The target is a response regulator transcription factor from Eggerthellaceae, possibly just one domain of it: MSAWKNLSLRRAEPPTQGGQSLETFIDQNLVAYGAARQLSKREAEVLRLVLLGKDNQNIATAMHLAPSTVKVHMHHILQKAERSNRKELIQDFWEFS

The starting antibody Fv, with its heavy (HC) and light (LC) chains each numbered sequentially: VH: EVQLVESGGGLVQPGGSLRLSCAASGFTISDYKMHWVRQAPGKGLEWVASIRLKYDRISYADSVKGRFTISADTSKNTAYLQMNSLRAEDTAVYYCARQGRNFGLLGLLRGGMDYWGQGTLVTVSS VL: DIQMTQSPSSLSASVGDRVTITCRASQSIINFLAWYQQKPGKAPKLLIYSADNLQSGVPSRFSGSRSGTDFTLTISSLQPEDFATYYCQQDYNPPYTFGQGTKVEIK

This is the structural model for those sequences.
Amino acid sequence: MSAWKNLSLRRAEPPTQGGQSLETFIDQNLVAYGAARQLSKREAEVLRLVLLGKDNQNIATAMHLAPSTVKVHMHHILQKAERSNRKELIQDFWEFS
Amino acid sequence: EVQLVESGGGLVQPGGSLRLSCAASGFTISDYKMHWVRQAPGKGLEWVASIRLKYDRISYADSVKGRFTISADTSKNTAYLQMNSLRAEDTAVYYCARQGRNFGLLGLLRGGMDYWGQGTLVTVSS
Amino acid sequence: DIQMTQSPSSLSASVGDRVTITCRASQSIINFLAWYQQKPGKAPKLLIYSADNLQSGVPSRFSGSRSGTDFTLTISSLQPEDFATYYCQQDYNPPYTFGQGTKVEIK
């Protein structure tokens, strides 16, 4: 698989319809995933932005948090999901879903 | 090699029960989403149920909710479909299928049902 | 429930023809769609996953594409072994519905 095929979701969809559909899919499945992994409300918010492709700096800005606080949340999410890194965490969510 | 082998089909009267088995080899069943899909004679494919053991996630088609139960036994590497209160419209070939793991960058590529069994016929008739 | 509407229900074609089959989802399913081929008396065979990714071992004459909620399976040059029934399936949310099928027959 090439990296450009993974990016097609962001390019091929009309911004309003495609963006809302992906966010809807994430929001619906994140409720169940967060319950299964015992995520806090803030941890679920961080994960939502991770799944939408935001880096830690963007997440910190969006949530009005220091970047170090976002890193702490990420650490806790990774522990609760029993995953070692961001890539594995994202994969865990998609396989759950 | 990956193989799925269904068994347990047969002739049963309405209101009866059957238990289907799907014996898997060449992979560990708890690592994959497993499906039951049926096809009535001369008709199209109909999804019936799914189980993802690792995440304790199960779903059913509305037509079978409350009557069918999907399960799996990791020690036997086998998935099951318990079918109760059978009706004439449940007559079909029942396939089990494995869904390929999500892959690609960030895990966004969803696999399809990449391996299927041969099917087992269930006939519900008076 | 997400409805998957295939068109046409059947078609007749000759060896060498370019064949297109379409599948429309009743709502956005992103690219979470697969295509299957089924011959009489056999289990379905996966052709395309995630709308446009060719499954390993499937001939390159098969391809998939997406435009919004419309999905297309294309066979660029029909071969004798391609006469079969084709199904799309969404894997966005359960129930994971199939289209009704498209039978491709010899002309």

All structures and binding changes here are computed predictions, not observations.

Would LC I30T be expected to raise or lower binding? Neither; predicted binding stays about level. In CDR-L1, I30 rests against target L22, and the smaller threonine touches both L22 and S21. The pose shifts, trading some HC contacts for others, and the starting design remains the baseline.

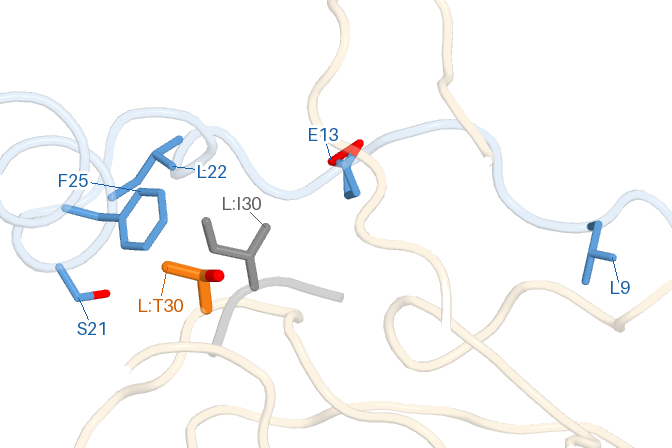
LC I30T near target S21, L22 and F25, with the old side chain gray, the new one orange and target residues blue. Dashes in these pictures mark polar contacts in a single prediction; the text counts only contacts that most of the models share.

Is the HC L105F variant an improvement over the baseline? No, it's predicted to be on par. This CDR-H3 leucine has no consistent contact with the target. Phenylalanine reaches target M1, but touching the very end of the chain apparently adds little.

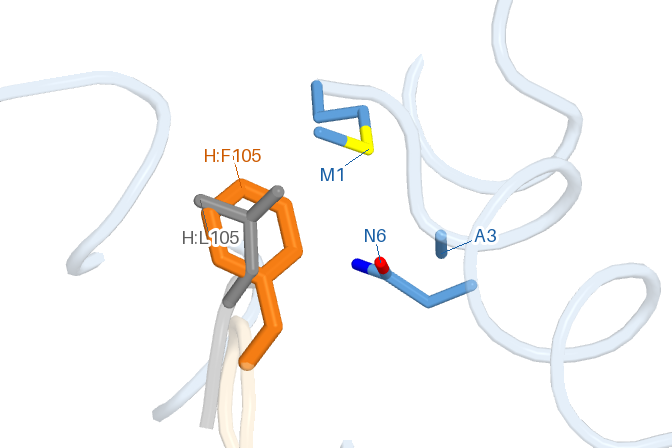
HC L105F with target M1, A3 and N6.

Is the effect of HC R101M on affinity positive, negative or null? Strongly negative, the model predicts. R101 in CDR-H3 lies against target E95 and forms a salt bridge with it. Methionine keeps a long side chain but drops the charge, and no reliable bound structure emerges. The lost bridge may contribute.

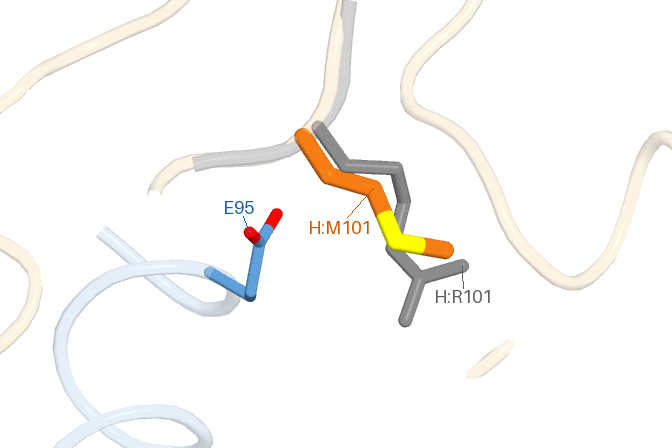
HC R101M beside target E95.

Should HC R101P go into affinity maturation? It's optional; predicted binding seems unaffected, and the baseline stands. Proline also gives up the E95 contacts, so a charge at 101 cannot be essential. Here HC K54 bridges to E95 instead, while HC L106 and L108 meet target A3. Perhaps proline shapes the loop to permit compensation that methionine does not.

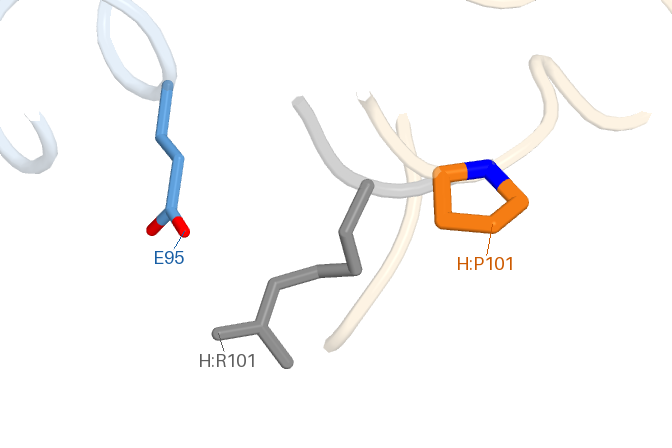
HC R101P beside target E95.

Would HC R57K together with LC F32E raise or lower binding? Lower it sharply, according to the model, which finds no convincing pose. R57 in CDR-H2 hydrogen-bonds to target N29 and the F96 backbone, and leans on F96. F32 in CDR-L1 sits against target F25 and W94, an aromatic patch where glutamate's charge should be unwelcome. Either substitution, or both, could be responsible.

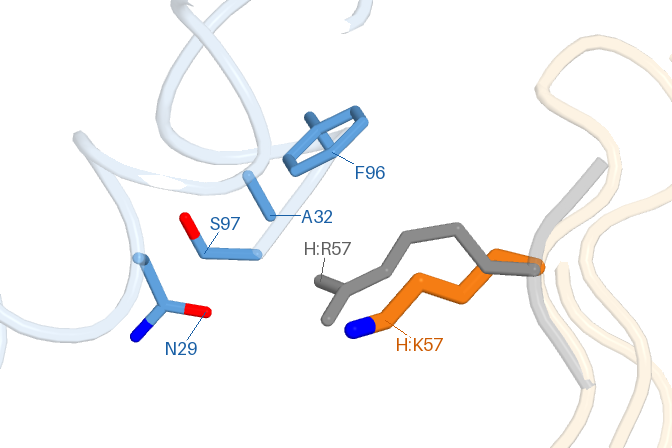
HC R57K near target N29, F96 and S97, with the variant overlaid on the earlier design's pose.

Does LC I30H improve on the baseline? No, it's a large predicted step backward. Isoleucine's contact with target L22 gives way to an uncertain binding mode. Since threonine is tolerated, polarity alone is an unlikely cause; the wider histidine ring may simply not fit.

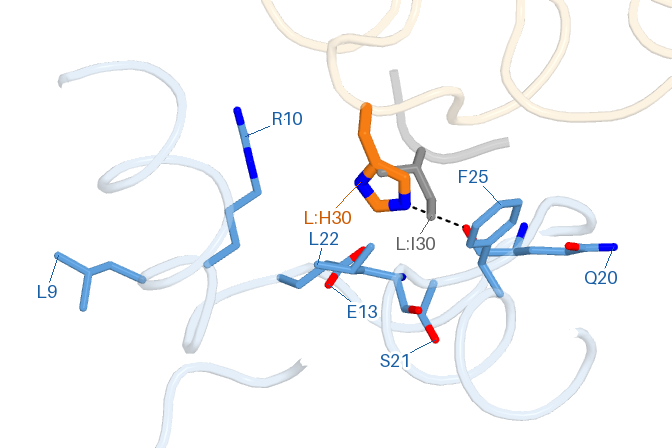
LC I30H among target E13, S21, L22 and F25.

What is the effect of HC R101K plus HC L108M on affinity? Null, in the prediction. Lysine preserves the salt bridge to target E95, and methionine keeps leucine's contact with target W94 while adding L22. The pose shifts: HC F103 gains target Q91 and E95, but HC R57, N102 and L106 lose interactions. Gains and losses seem to cancel, and neither substitution is kept.

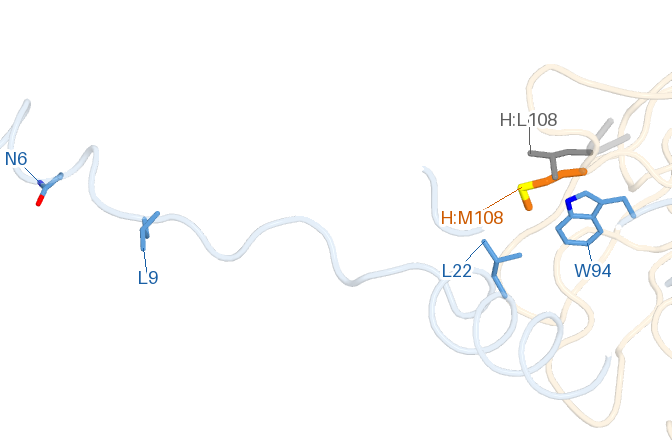
HC L108M with target L9, L22 and W94.

Should HC L105D go into affinity maturation? No; it is predicted to undermine binding, and the pose becomes uncertain. Leucine has no lasting target contact to lose, so contacts don't explain this. Given that phenylalanine is accepted, this stretch of CDR-H3 may prefer a hydrophobic side chain.

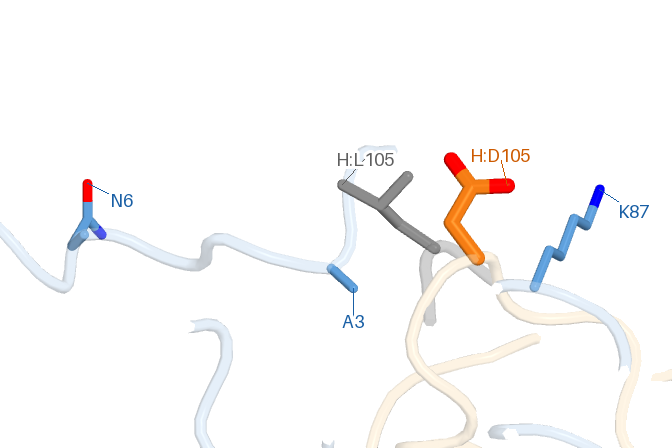
HC L105D near target A3, N6 and K87.

Is HC R57S expected to raise or lower binding? Lower it, most likely by a lot, with no dependable complex predicted. Serine is probably too short to replace arginine's hydrogen bonds to target N29 and the F96 backbone, or to cover the F96 side chain.

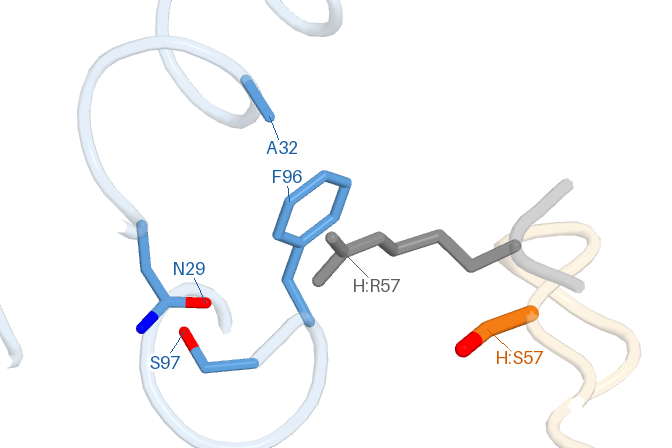
HC R57S with target N29, A32, F96 and S97.

Is LC I30V an improvement over the baseline? Yes, a predicted improvement, and it becomes the new baseline. Valine keeps target L22 and adds S21. As the pose shifts, LC S28 reaches target Q17 and HC F103 meets E95, though HC N102 loses its hydrogen bond to the W94 backbone. Threonine has the same shape and touches the same residues without a gain, suggesting that this spot rewards being both small and nonpolar.

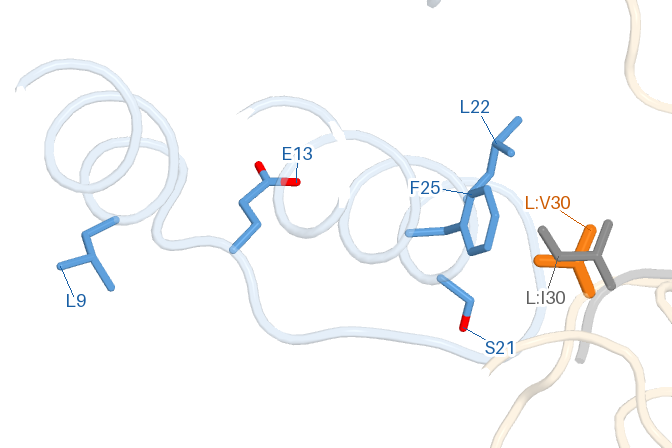
LC I30V with target S21, L22 and F25.

Is the effect of HC R57K alone positive, negative or null? Negative, as modelled. Lysine retains the hydrogen bond to the target F96 backbone but no longer nestles against that residue. HC Y55 also loosens against target D92, and LC S28 loses Q17. Charge is apparently not enough; arginine's broad, flat guanidinium group may be what suits F96.

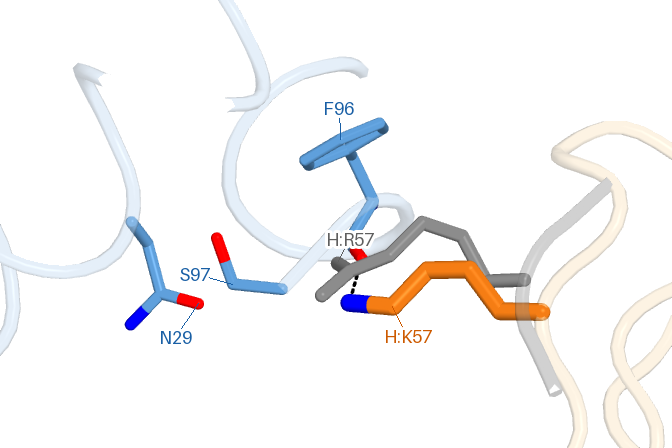
HC R57K near target N29, F96 and S97.

Should HC F103K go into affinity maturation? Yes; it boosts predicted binding and joins LC I30V in the baseline. Phenylalanine touches target Q91 and E95, whereas lysine makes no persistent contact. In the shifted pose, HC N102 hydrogen-bonds to the W94 backbone again and to E95, and HC R101 settles against E95. Some contacts go, including LC F32 with W94. Removing the ring may let neighboring CDR-H3 residues sit better.

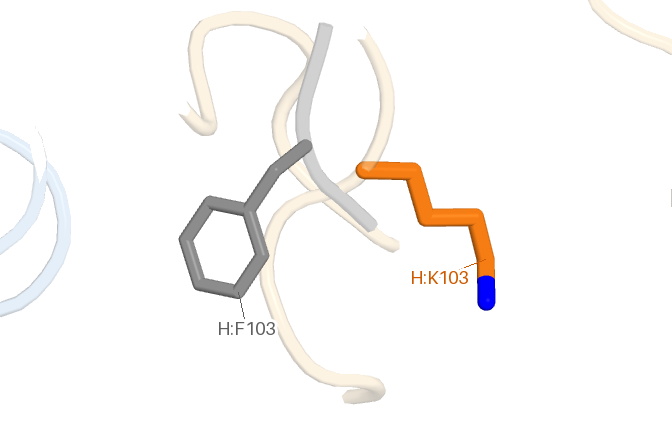
HC F103K, with the old binder overlaid on the new pose and no target residue close enough to draw.

Would HC R52N with HC L109I raise or lower binding? Neither; the prediction hardly moves, so the baseline stays. In CDR-H2, arginine's salt bridge to target E95 becomes an asparagine hydrogen bond to the E95 backbone. HC K54 picks up a bridge, possibly offsetting contacts that HC R101 and N102 lose with E95. Neither residue at 109 holds on to the target.

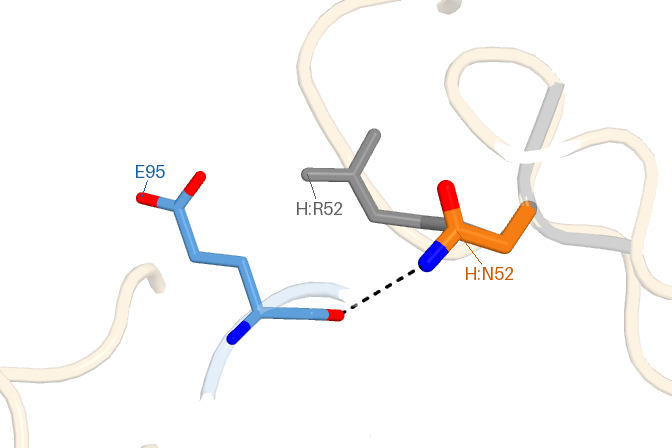
HC R52N beside target E95.

Is the variant combining HC N102F and LC D52Y an improvement? No, it's predicted to be far worse. Phenylalanine lies against target Q91, W94 and E95, but the hydrogen bonds that N102 makes to W94 and E95 are gone. In CDR-L2, tyrosine reaches target S8, where aspartate had no regular partner. The pose shifts and HC L108 loses target L7. The missing hydrogen bonds are a plausible cause, although the two substitutions can't be separated.

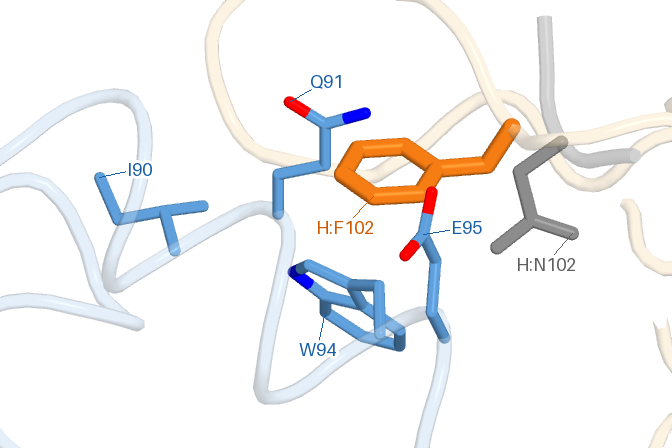
HC N102F with target Q91, W94 and E95.

What does HC R52N paired with LC Y96R do to affinity? The predicted effect is positive, and both enter the baseline. Asparagine gives up the salt bridge and only grazes target E95 and F96, while neither tyrosine nor arginine at 96 in CDR-L3 engages the target consistently. These contacts don't account for the gain. The level result of HC R52N with L109I hints at a role for LC Y96R, but it is never tried alone.

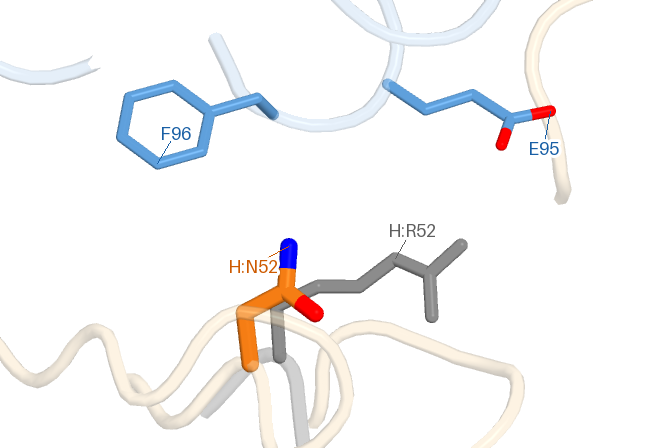
HC R52N near target E95 and F96.

The best design carries HC R52N, HC F103K, LC I30V and LC Y96R. It has a confidently modelled interface and is predicted to bind far better than the start: VH: EVQLVESGGGLVQPGGSLRLSCAASGFTISDYKMHWVRQAPGKGLEWVASINLKYDRISYADSVKGRFTISADTSKNTAYLQMNSLRAEDTAVYYCARQGRNKGLLGLLRGGMDYWGQGTLVTVSS VL: DIQMTQSPSSLSASVGDRVTITCRASQSIVNFLAWYQQKPGKAPKLLIYSADNLQSGVPSRFSGSRSGTDFTLTISSLQPEDFATYYCQQDYNPPRTFGQGTKVEIK

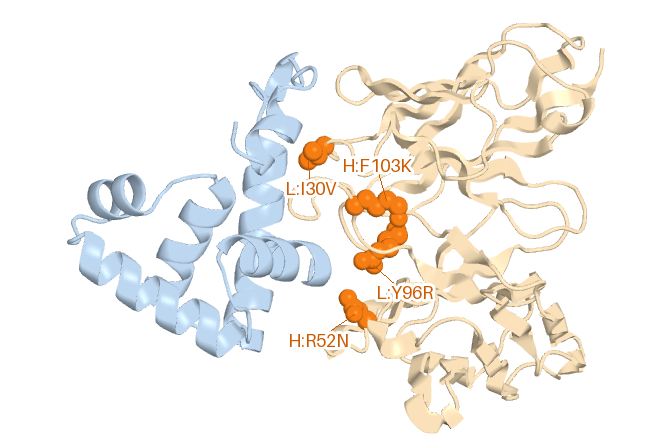
The final complex, with the target pale blue, the binder pale orange and the substituted side chains as orange spheres.

So what does this target want? The predictions favor a binder that grips its C-terminal end. HC R57 meets target F96, HC Y55 hydrogen-bonds to D92, and HC N102 and R110 bond to the backbones of W94 and S97. Target E95 takes a positive partner, HC R101 in the best design, though HC K54 can sometimes stand in.

Alongside these polar contacts, the model favors hydrophobic cover: HC L106 on target A3, K87 and I90, HC L108 on A3, L7 and W94, and aromatic LC F32 and Y92 on F25. Small, nonpolar LC V30 suits target S21 and L22, with LC S28 and framework R66 adding polar links to E13 nearby.

The predictions argue against lysine or serine at HC 57, histidine at LC 30, methionine at HC 101 and aspartate at HC 105. LC F32E, HC N102F and LC D52Y are suspect too, but appear only in pairs. Extra contact is not always favored, either: at HC 103, a lysine that stays off the target fares better than a ring that touches it.